Designing a minibinder against a bacterial YbaK domain-containing protein

The target is a bacterial YbaK/aminoacyl-tRNA synthetase-associated domain-containing protein, or possibly one domain of it. Its site combines a loop with exposed backbone, a neighbouring helix with hydrophobic side chains, and a rim of charged residues.

Target sequence: MVAMLEVVTMKEIDAIFAVTDALGIHREKLVIPLGPATPGRVRRLPSGKLEITVDAARPIEEWVRELPGLITAAGGG

Starting binder, 71 residues: SLEEEKEYVKEFVDDLVNGNFELHTGPEAREALKKIKSAKKGYKELFGENPEVEKVLDAYIELYEKYIAEQ

Predicted complex (target, then binder):
Amino acid sequence: MVAMLEVVTMKEIDAIFAVTDALGIHREKLVIPLGPATPGRVRRLPSGKLEITVDAARPIEEWVRELPGLITAAGGG
Amino acid sequence: SLEEEKEYVKEFVDDLVNGNFELHTGPEAREALKKIKSAKKGYKELFGENPEVEKVLDAYIELYEKYIAEQ
């Protein structure tokens, strides 16, 4: 039985920042909603910031492996 | 007015409790932290003690303080 994430915590944010730091993305360019979603997603906001919405149904360790690809897709263009 | 203040504080705290809030960094984070601390005090004064609400607000304060310190 898979437990759903109800609210984003330090665990998820630390994992996200590990990825975005490695990609050279300044943390001030990120917006992280504290309400997760199914599926998780990345989109570019009108402000130019990246909105990273954590997947509610997947362990963070698993989902962040897809995060670089999601970031590329949101900024690819 | 007092009713307007109660409505504002209630709506702000309900958003936080429902996870309808965002983590920003930089100046926005410092402003958000100030608002959360003020809302914790105001909610207690206006609506009385609510341990579940205080747990949520304390969690947000700890979250924001951590990432502000890491900037």

Initially, binder loop residues Gly19, Phe21 and Leu23 form backbone hydrogen bonds with target Gly35, Leu34 and Ile32, while the binder's third helix lies against target Met10, Ile13 and Leu34. All structures here are predicted, and the binding outcomes are computed from their interfaces rather than measured. Each round makes substitutions in the running best binder.

1. Phenylalanine 21 to isoleucine comes with tyrosine 67 to phenylalanine. Binder Phe21 pairs its backbone with target Leu34, while Tyr67, in the third helix, rests on target Ile13 and Phe17 and hydrogen-bonds to Asp14 and the Met10 backbone. The predicted effect is negative, and both are dropped. No reliable pose emerges. Losing the tyrosine hydroxyl may matter, but either substitution could be responsible.

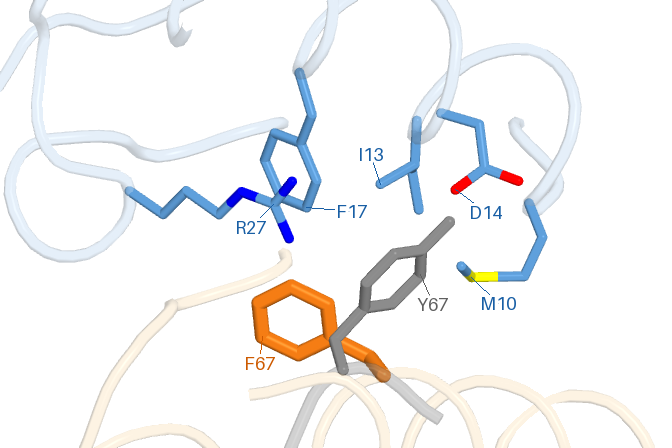
Tyrosine 67 to phenylalanine, with the old side chain gray, the new one orange, and target residues including Met10 and Asp14 blue. The close-ups each come from a single predicted structure, whose polar contacts are dashed; a bond that most other predictions lack is treated as absent in the text.

2. Tyrosine 60 to leucine and glutamate 62 to tyrosine alter third-helix residues touching target Leu34 and Met10, respectively. Predicted binding is much weaker, so neither stays. The binder's placement becomes uncertain, and the two effects cannot be separated.

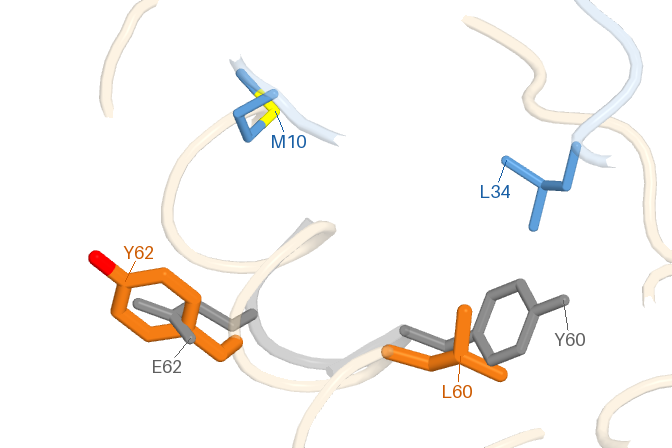
Tyrosine 60 to leucine and glutamate 62 to tyrosine, with target Met10 and Leu34.

3. Valine 53 to isoleucine enlarges a third-helix residue that has no consistent target contact. It is predicted to be helpful and joins the running best. Ile53 makes no lasting contact either, though binder His24 gains a hydrogen bond to target Lys49. The contacts offer no direct explanation.

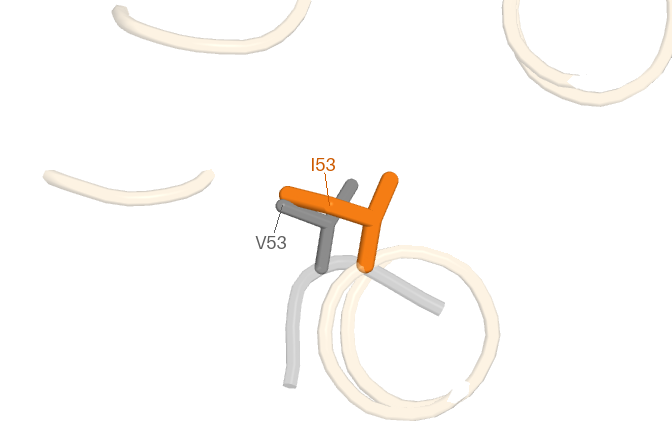
Valine 53 to isoleucine, with no target residue near enough to draw.

4. Leucine 23 to phenylalanine changes a loop residue that nestles against target Ile13 and Phe17 and pairs with the Ile32 backbone. This is predicted to diminish binding sharply and is discarded. No convincing complex forms in the model, perhaps because the rigid ring is too large for leucine's space.

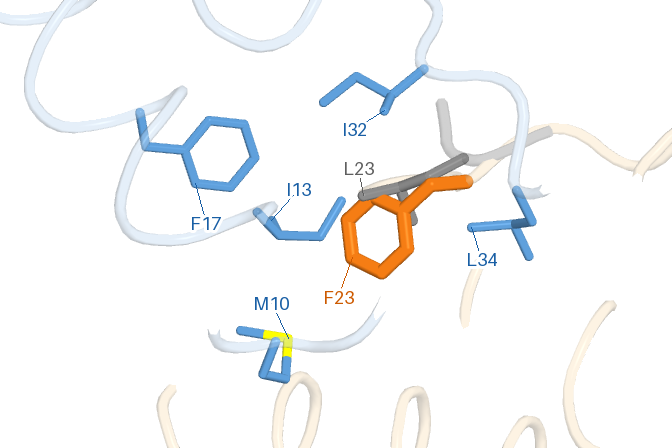
Leucine 23 to phenylalanine, among target Ile13, Phe17, Ile32 and Leu34.

5. Glutamate 22 to serine and histidine 24 to glutamine both fall in the loop. Binder Glu22 lies on target Val31 and Pro33, near Glu51, while binder His24 touches target Val31 and hydrogen-bonds to Lys49. Predicted binding is stronger, and both carry forward. Ser22 only grazes the target loop, Gln24 keeps histidine's contacts, and binder Thr25 stops packing against target Arg27. Relief of repulsion from target Glu51 is a plausible reason, though serine is not tested alone.

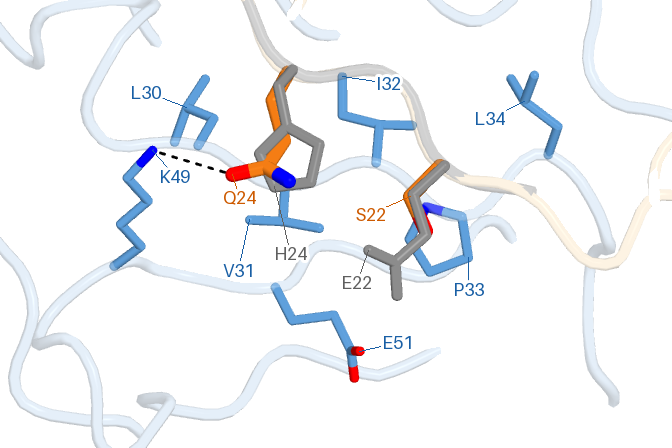
Glutamate 22 to serine and histidine 24 to glutamine, with target Val31, Pro33, Lys49 and Glu51.

6. This round combines tyrosine 60 to phenylalanine, glutamate 62 to arginine and lysine 66 to phenylalanine. Binder Tyr60 touches target Leu34, the other two touch target Met10, and Lys66 forms a salt bridge with target Asp14. The predicted effect is strongly negative, and all are dropped. Without a dependable pose, removal of the salt bridge is only one candidate cause.

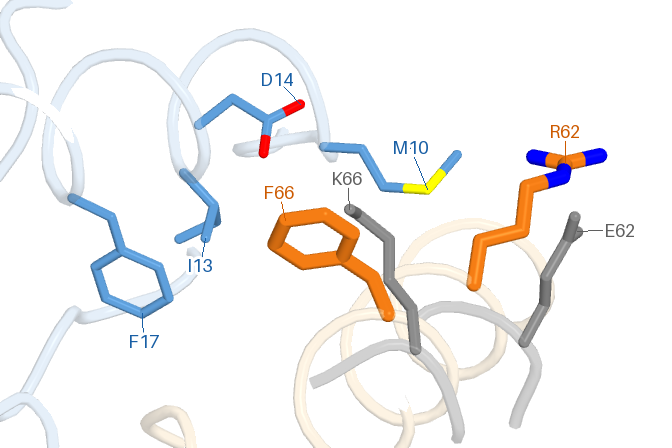
Lysine 66 to phenylalanine and glutamate 62 to arginine, with target Met10 and Asp14.

7. Phenylalanine 21 to arginine changes the loop residue whose backbone bonds to target Leu34. It is predicted to be very harmful and is rejected. That bond survives, but the binder shifts: Leu63 gains contact with target Met10, Gln24 loses target Val31 and Lys49, and Thr25 loses its bond to target Glu28. The ring may help support the binder's own loop.

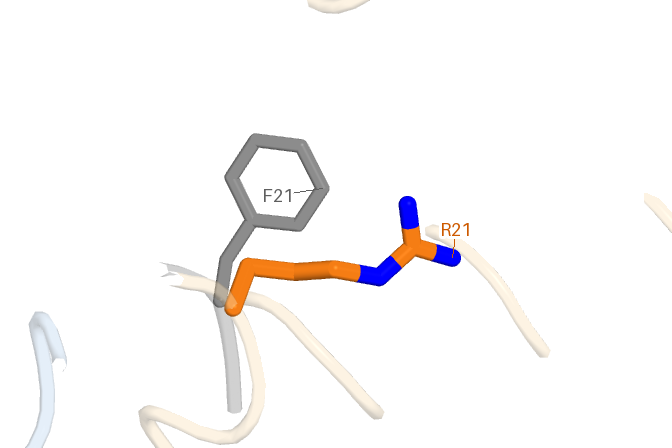
Phenylalanine 21 to arginine, with no target residue within drawing range.

8. Glutamate 31 to isoleucine and lysine 34 to glutamate, second-helix positions without stable target contacts, accompany glutamate 70 to glutamine. Binder Glu70, near the third helix's end, forms a salt bridge with target Arg27 but sits close to Asp14. The set is predicted to boost binding and is kept. In a shifted pose, Gln70 hydrogen-bonds to target Asp14, binder Val56 reaches target Leu5, and binder Ala59 and Tyr60 reach target Val7. Binder Gln24 loses its contacts, and Thr25 its bond to target Arg27. Trading repulsion for a hydrogen bond may help, though the other substitutions could contribute.

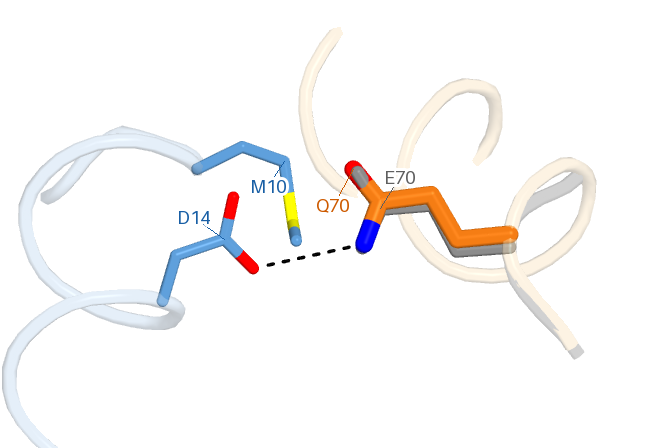
Glutamate 70 to glutamine, with target Met10 and Asp14 and the old binder laid onto the new pose.

9. Valine 17 to alanine, phenylalanine 21 to arginine and leucine 63 to alanine come together. First-helix Val17 brushes target Leu5, Phe21 bonds to target Leu34, and third-helix Leu63 presses against target Thr9, Met10 and Leu34. Predicted binding is far weaker, so the running best stands. The pose is unresolved. Arg21 is already unfavorable alone, and shortening Leu63 may also cost hydrophobic packing.

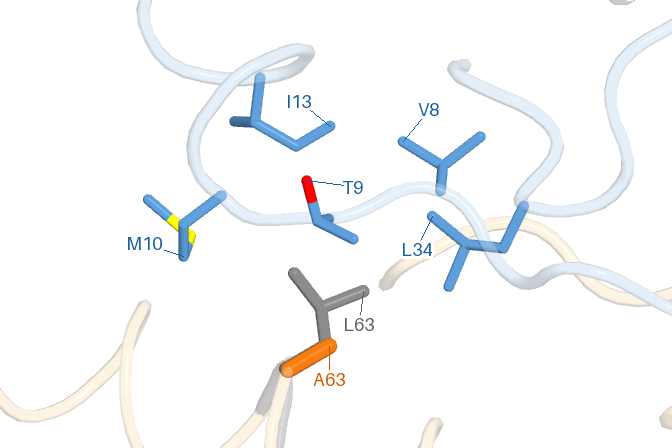
Leucine 63 to alanine, laid onto the earlier pose, with target Thr9, Met10 and Leu34.

10. Leucine 23 to aspartate is paired with glutamate 52 to isoleucine. Binder Leu23 now sits against target Ile13 and Leu34, while third-helix Glu52 skims target Val2. The pair is predicted to diminish binding greatly and is discarded. No trustworthy pose results, plausibly because a charge is costly to bury among hydrophobic residues.

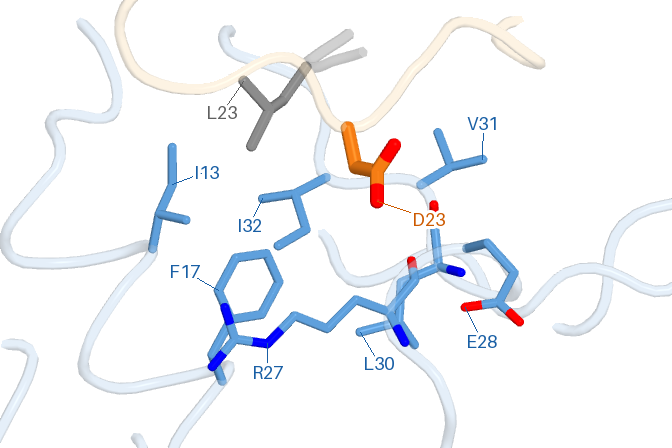
Leucine 23 to aspartate, with target Ile13, Phe17 and Ile32.

11. Tyrosine 8 to glutamate and glutamate 11 to serine, first-helix positions lacking steady target contacts, accompany threonine 25 to alanine. Binder Thr25, in the loop, lightly touches target Phe17, Arg27 and Glu28. The predicted effect is positive, and all three carry forward. Ala25 settles against target Glu28, binder Gln24 regains target Val31 and Lys49, and binder Val56 loses target Leu5. A smaller residue may seat the loop better, but its contribution is not isolated.

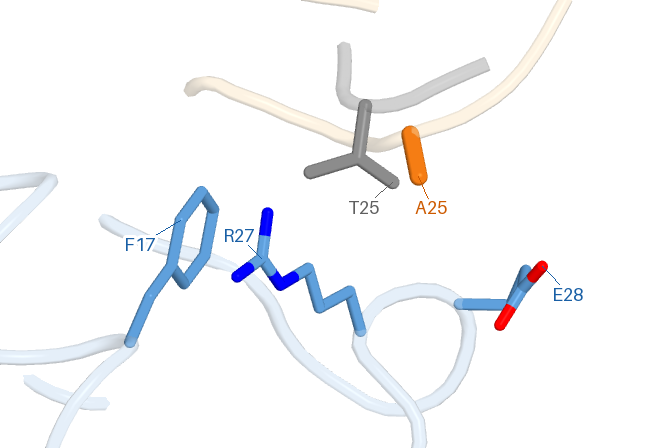
Threonine 25 to alanine, with target Phe17, Arg27 and Glu28.

12. Glutamine 24 to tryptophan comes with glutamate 52 to alanine. Binder Gln24 contacts target Val31 and Lys49, and Glu52 now rests on target Met4. Predicted binding is much weaker, and neither is kept. Trp24 touches both of glutamine's partners but lacks the hydrogen bond, while Ala52 has no lasting contact. Either loss could matter.

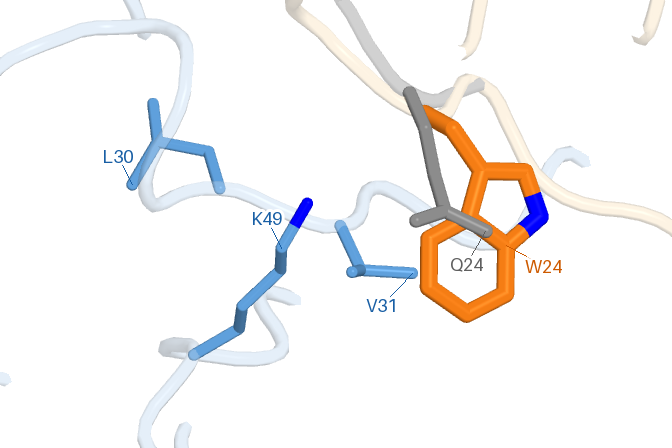
Glutamine 24 to tryptophan, with target Leu30, Val31 and Lys49.

13. The substitutions are leucine 23 to alanine, valine 56 to isoleucine and alanine 59 to glutamine. Binder Leu23 meets target Ile13 and Leu34, while third-helix Val56 and Ala59 meet target Met4 and Val7. Together they are predicted to be very harmful and are dropped. The model cannot place the binder reliably. Alanine may leave a cavity, or the larger helix residues may crowd the target.

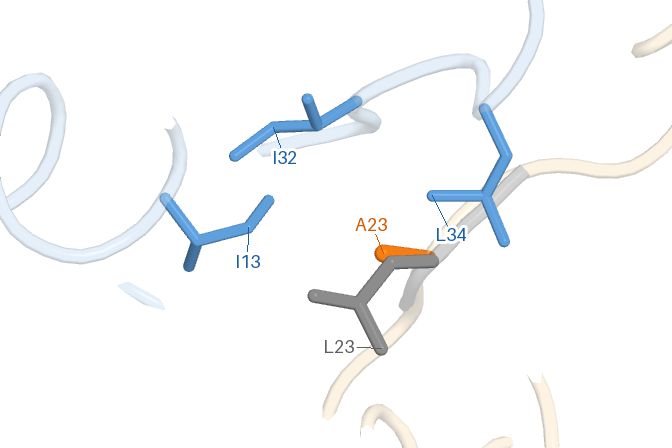
Leucine 23 to alanine, with target Ile13, Ile32 and Leu34.

14. Isoleucine 53 to arginine changes a residue in glancing contact with target Met4. It is predicted to be harmless but brings no clear gain, so isoleucine stays. Arg53 has no persistent contact, and binder Val56 regains target Leu5. The position's peripheral location probably explains the tolerance.

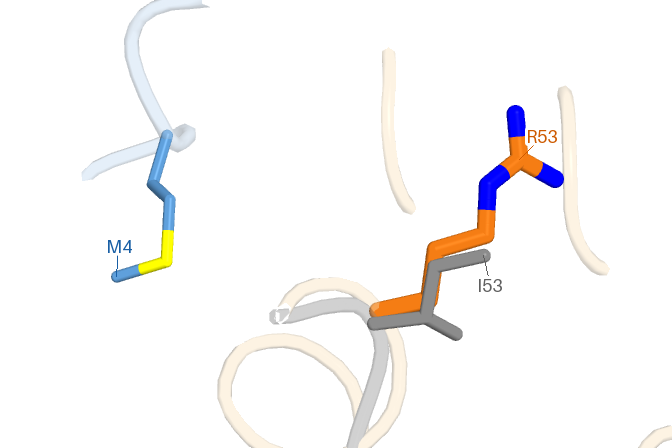
Isoleucine 53 to arginine, with target Met4.

15. Lysine 66 to tyrosine replaces a side chain lying along target Met10. The predicted effect is strongly negative, and lysine stays. No credible pose remains. A flexible, positive side chain may suit this spot near target Asp14 better than a ring, which would also fit round 6.

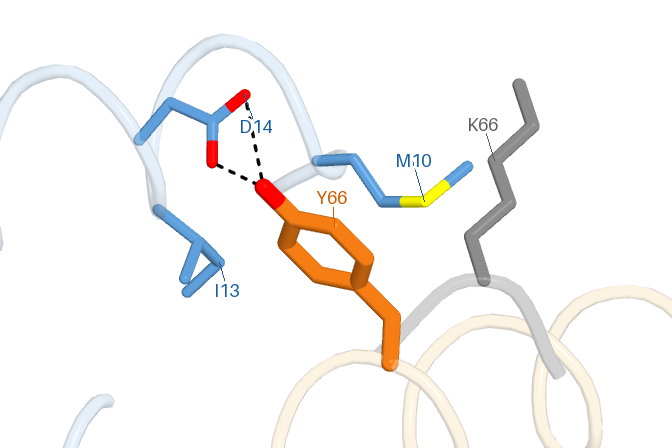
Lysine 66 to tyrosine, with target Met10, Ile13 and Asp14.

16. Serine 22 to arginine joins glutamate 52 to isoleucine. Binder Ser22 skims target Val31 through Leu34, and Glu52 touches target Met4. Predicted binding is far weaker, so both are rejected. The pose is uncertain. Arginine might crowd the paired loops, but replacing Glu52 could also be responsible.

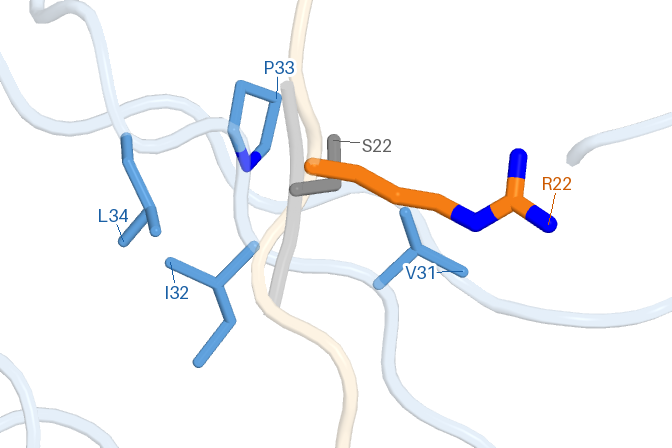
Serine 22 to arginine, laid onto the earlier pose, with target Val31 through Leu34.

17. Leucine 23 to glycine, alanine 59 to leucine and tyrosine 64 to glycine are combined. Binder Leu23 touches target Ile13 and Leu34, Ala59 touches target Val7, and third-helix Tyr64 touches target Leu34. The set is predicted to diminish binding severely and is discarded. No dependable pose appears. The glycines probably remove packing and add flexibility.

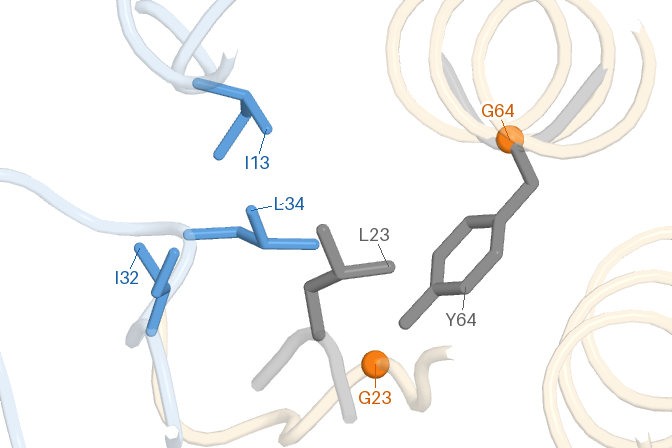
Leucine 23 to glycine and tyrosine 64 to glycine, laid onto the earlier pose, with target Ile13, Ile32 and Leu34.

18. Tyrosine 60 to arginine replaces a ring spanning target Leu5, Val7 and Leu34. It is predicted to be very harmful, and tyrosine stays. Arg60 retains only target Val7, binder Glu52 and Val56 lose target Met4, and binder Ala59 loses target Val7. New contacts from binder Phe21, Tyr67 and Gln70 do not compensate. The ring likely bridges hydrophobic patches that suit arginine poorly.

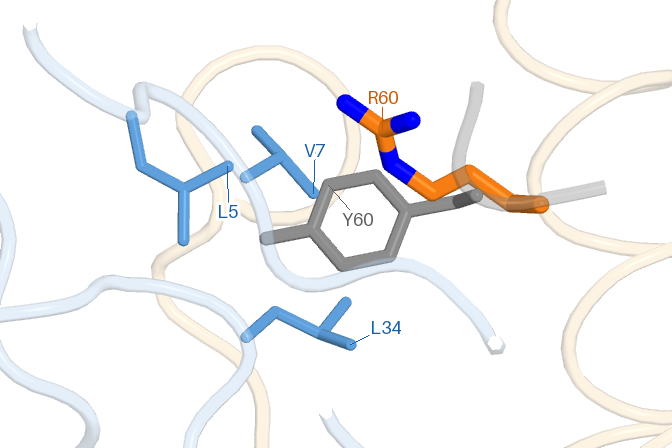
Tyrosine 60 to arginine, with target Leu5, Val7 and Leu34.

The overall best design comes from round 11 and also carries the substitutions from rounds 3, 5 and 8. Its interface is confidently modelled, and its predicted binding is much stronger than the starting binder's.

Final binder: SLEEEKEEVKSFVDDLVNGNFSLQAGPEARIALEKIKSAKKGYKELFGENPEIEKVLDAYIELYEKYIAQQ

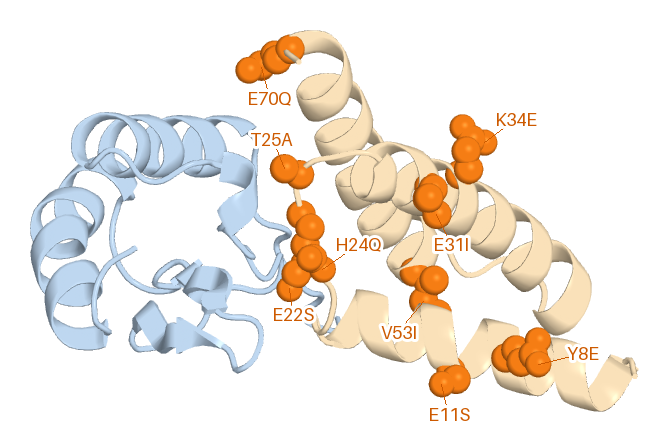
The final complex, with the target pale blue, the binder pale orange, and side chains that differ from the start as orange spheres.

The predictions favor a binder loop whose positions 19, 21 and 23 pair with the target backbone, with phenylalanine at 21 and leucine at 23 against target Ile13 and Leu34. Grouped substitutions also suggest small, neutral residues at 22 and 25, and glutamines at 24 and 70 to hydrogen-bond with target Lys49 and Asp14.

Along the binder's third helix, they favor Tyr60 across target Leu5, Val7 and Leu34, and Lys66 beside target Met10. Binder Leu63, Tyr64 and Tyr67 extend the packing, while Glu52, Val56 and Ala59 meet the target's N-terminal segment, though none of these six is tested alone. The clearest things to avoid are arginine at 21 or 60 and aromatic rings at 23 or 66. With less certainty, the predictions also disfavor a tiny or charged residue at 23, bulky residues at 22 or 24, and acidic side chains facing target Asp14 or Glu51.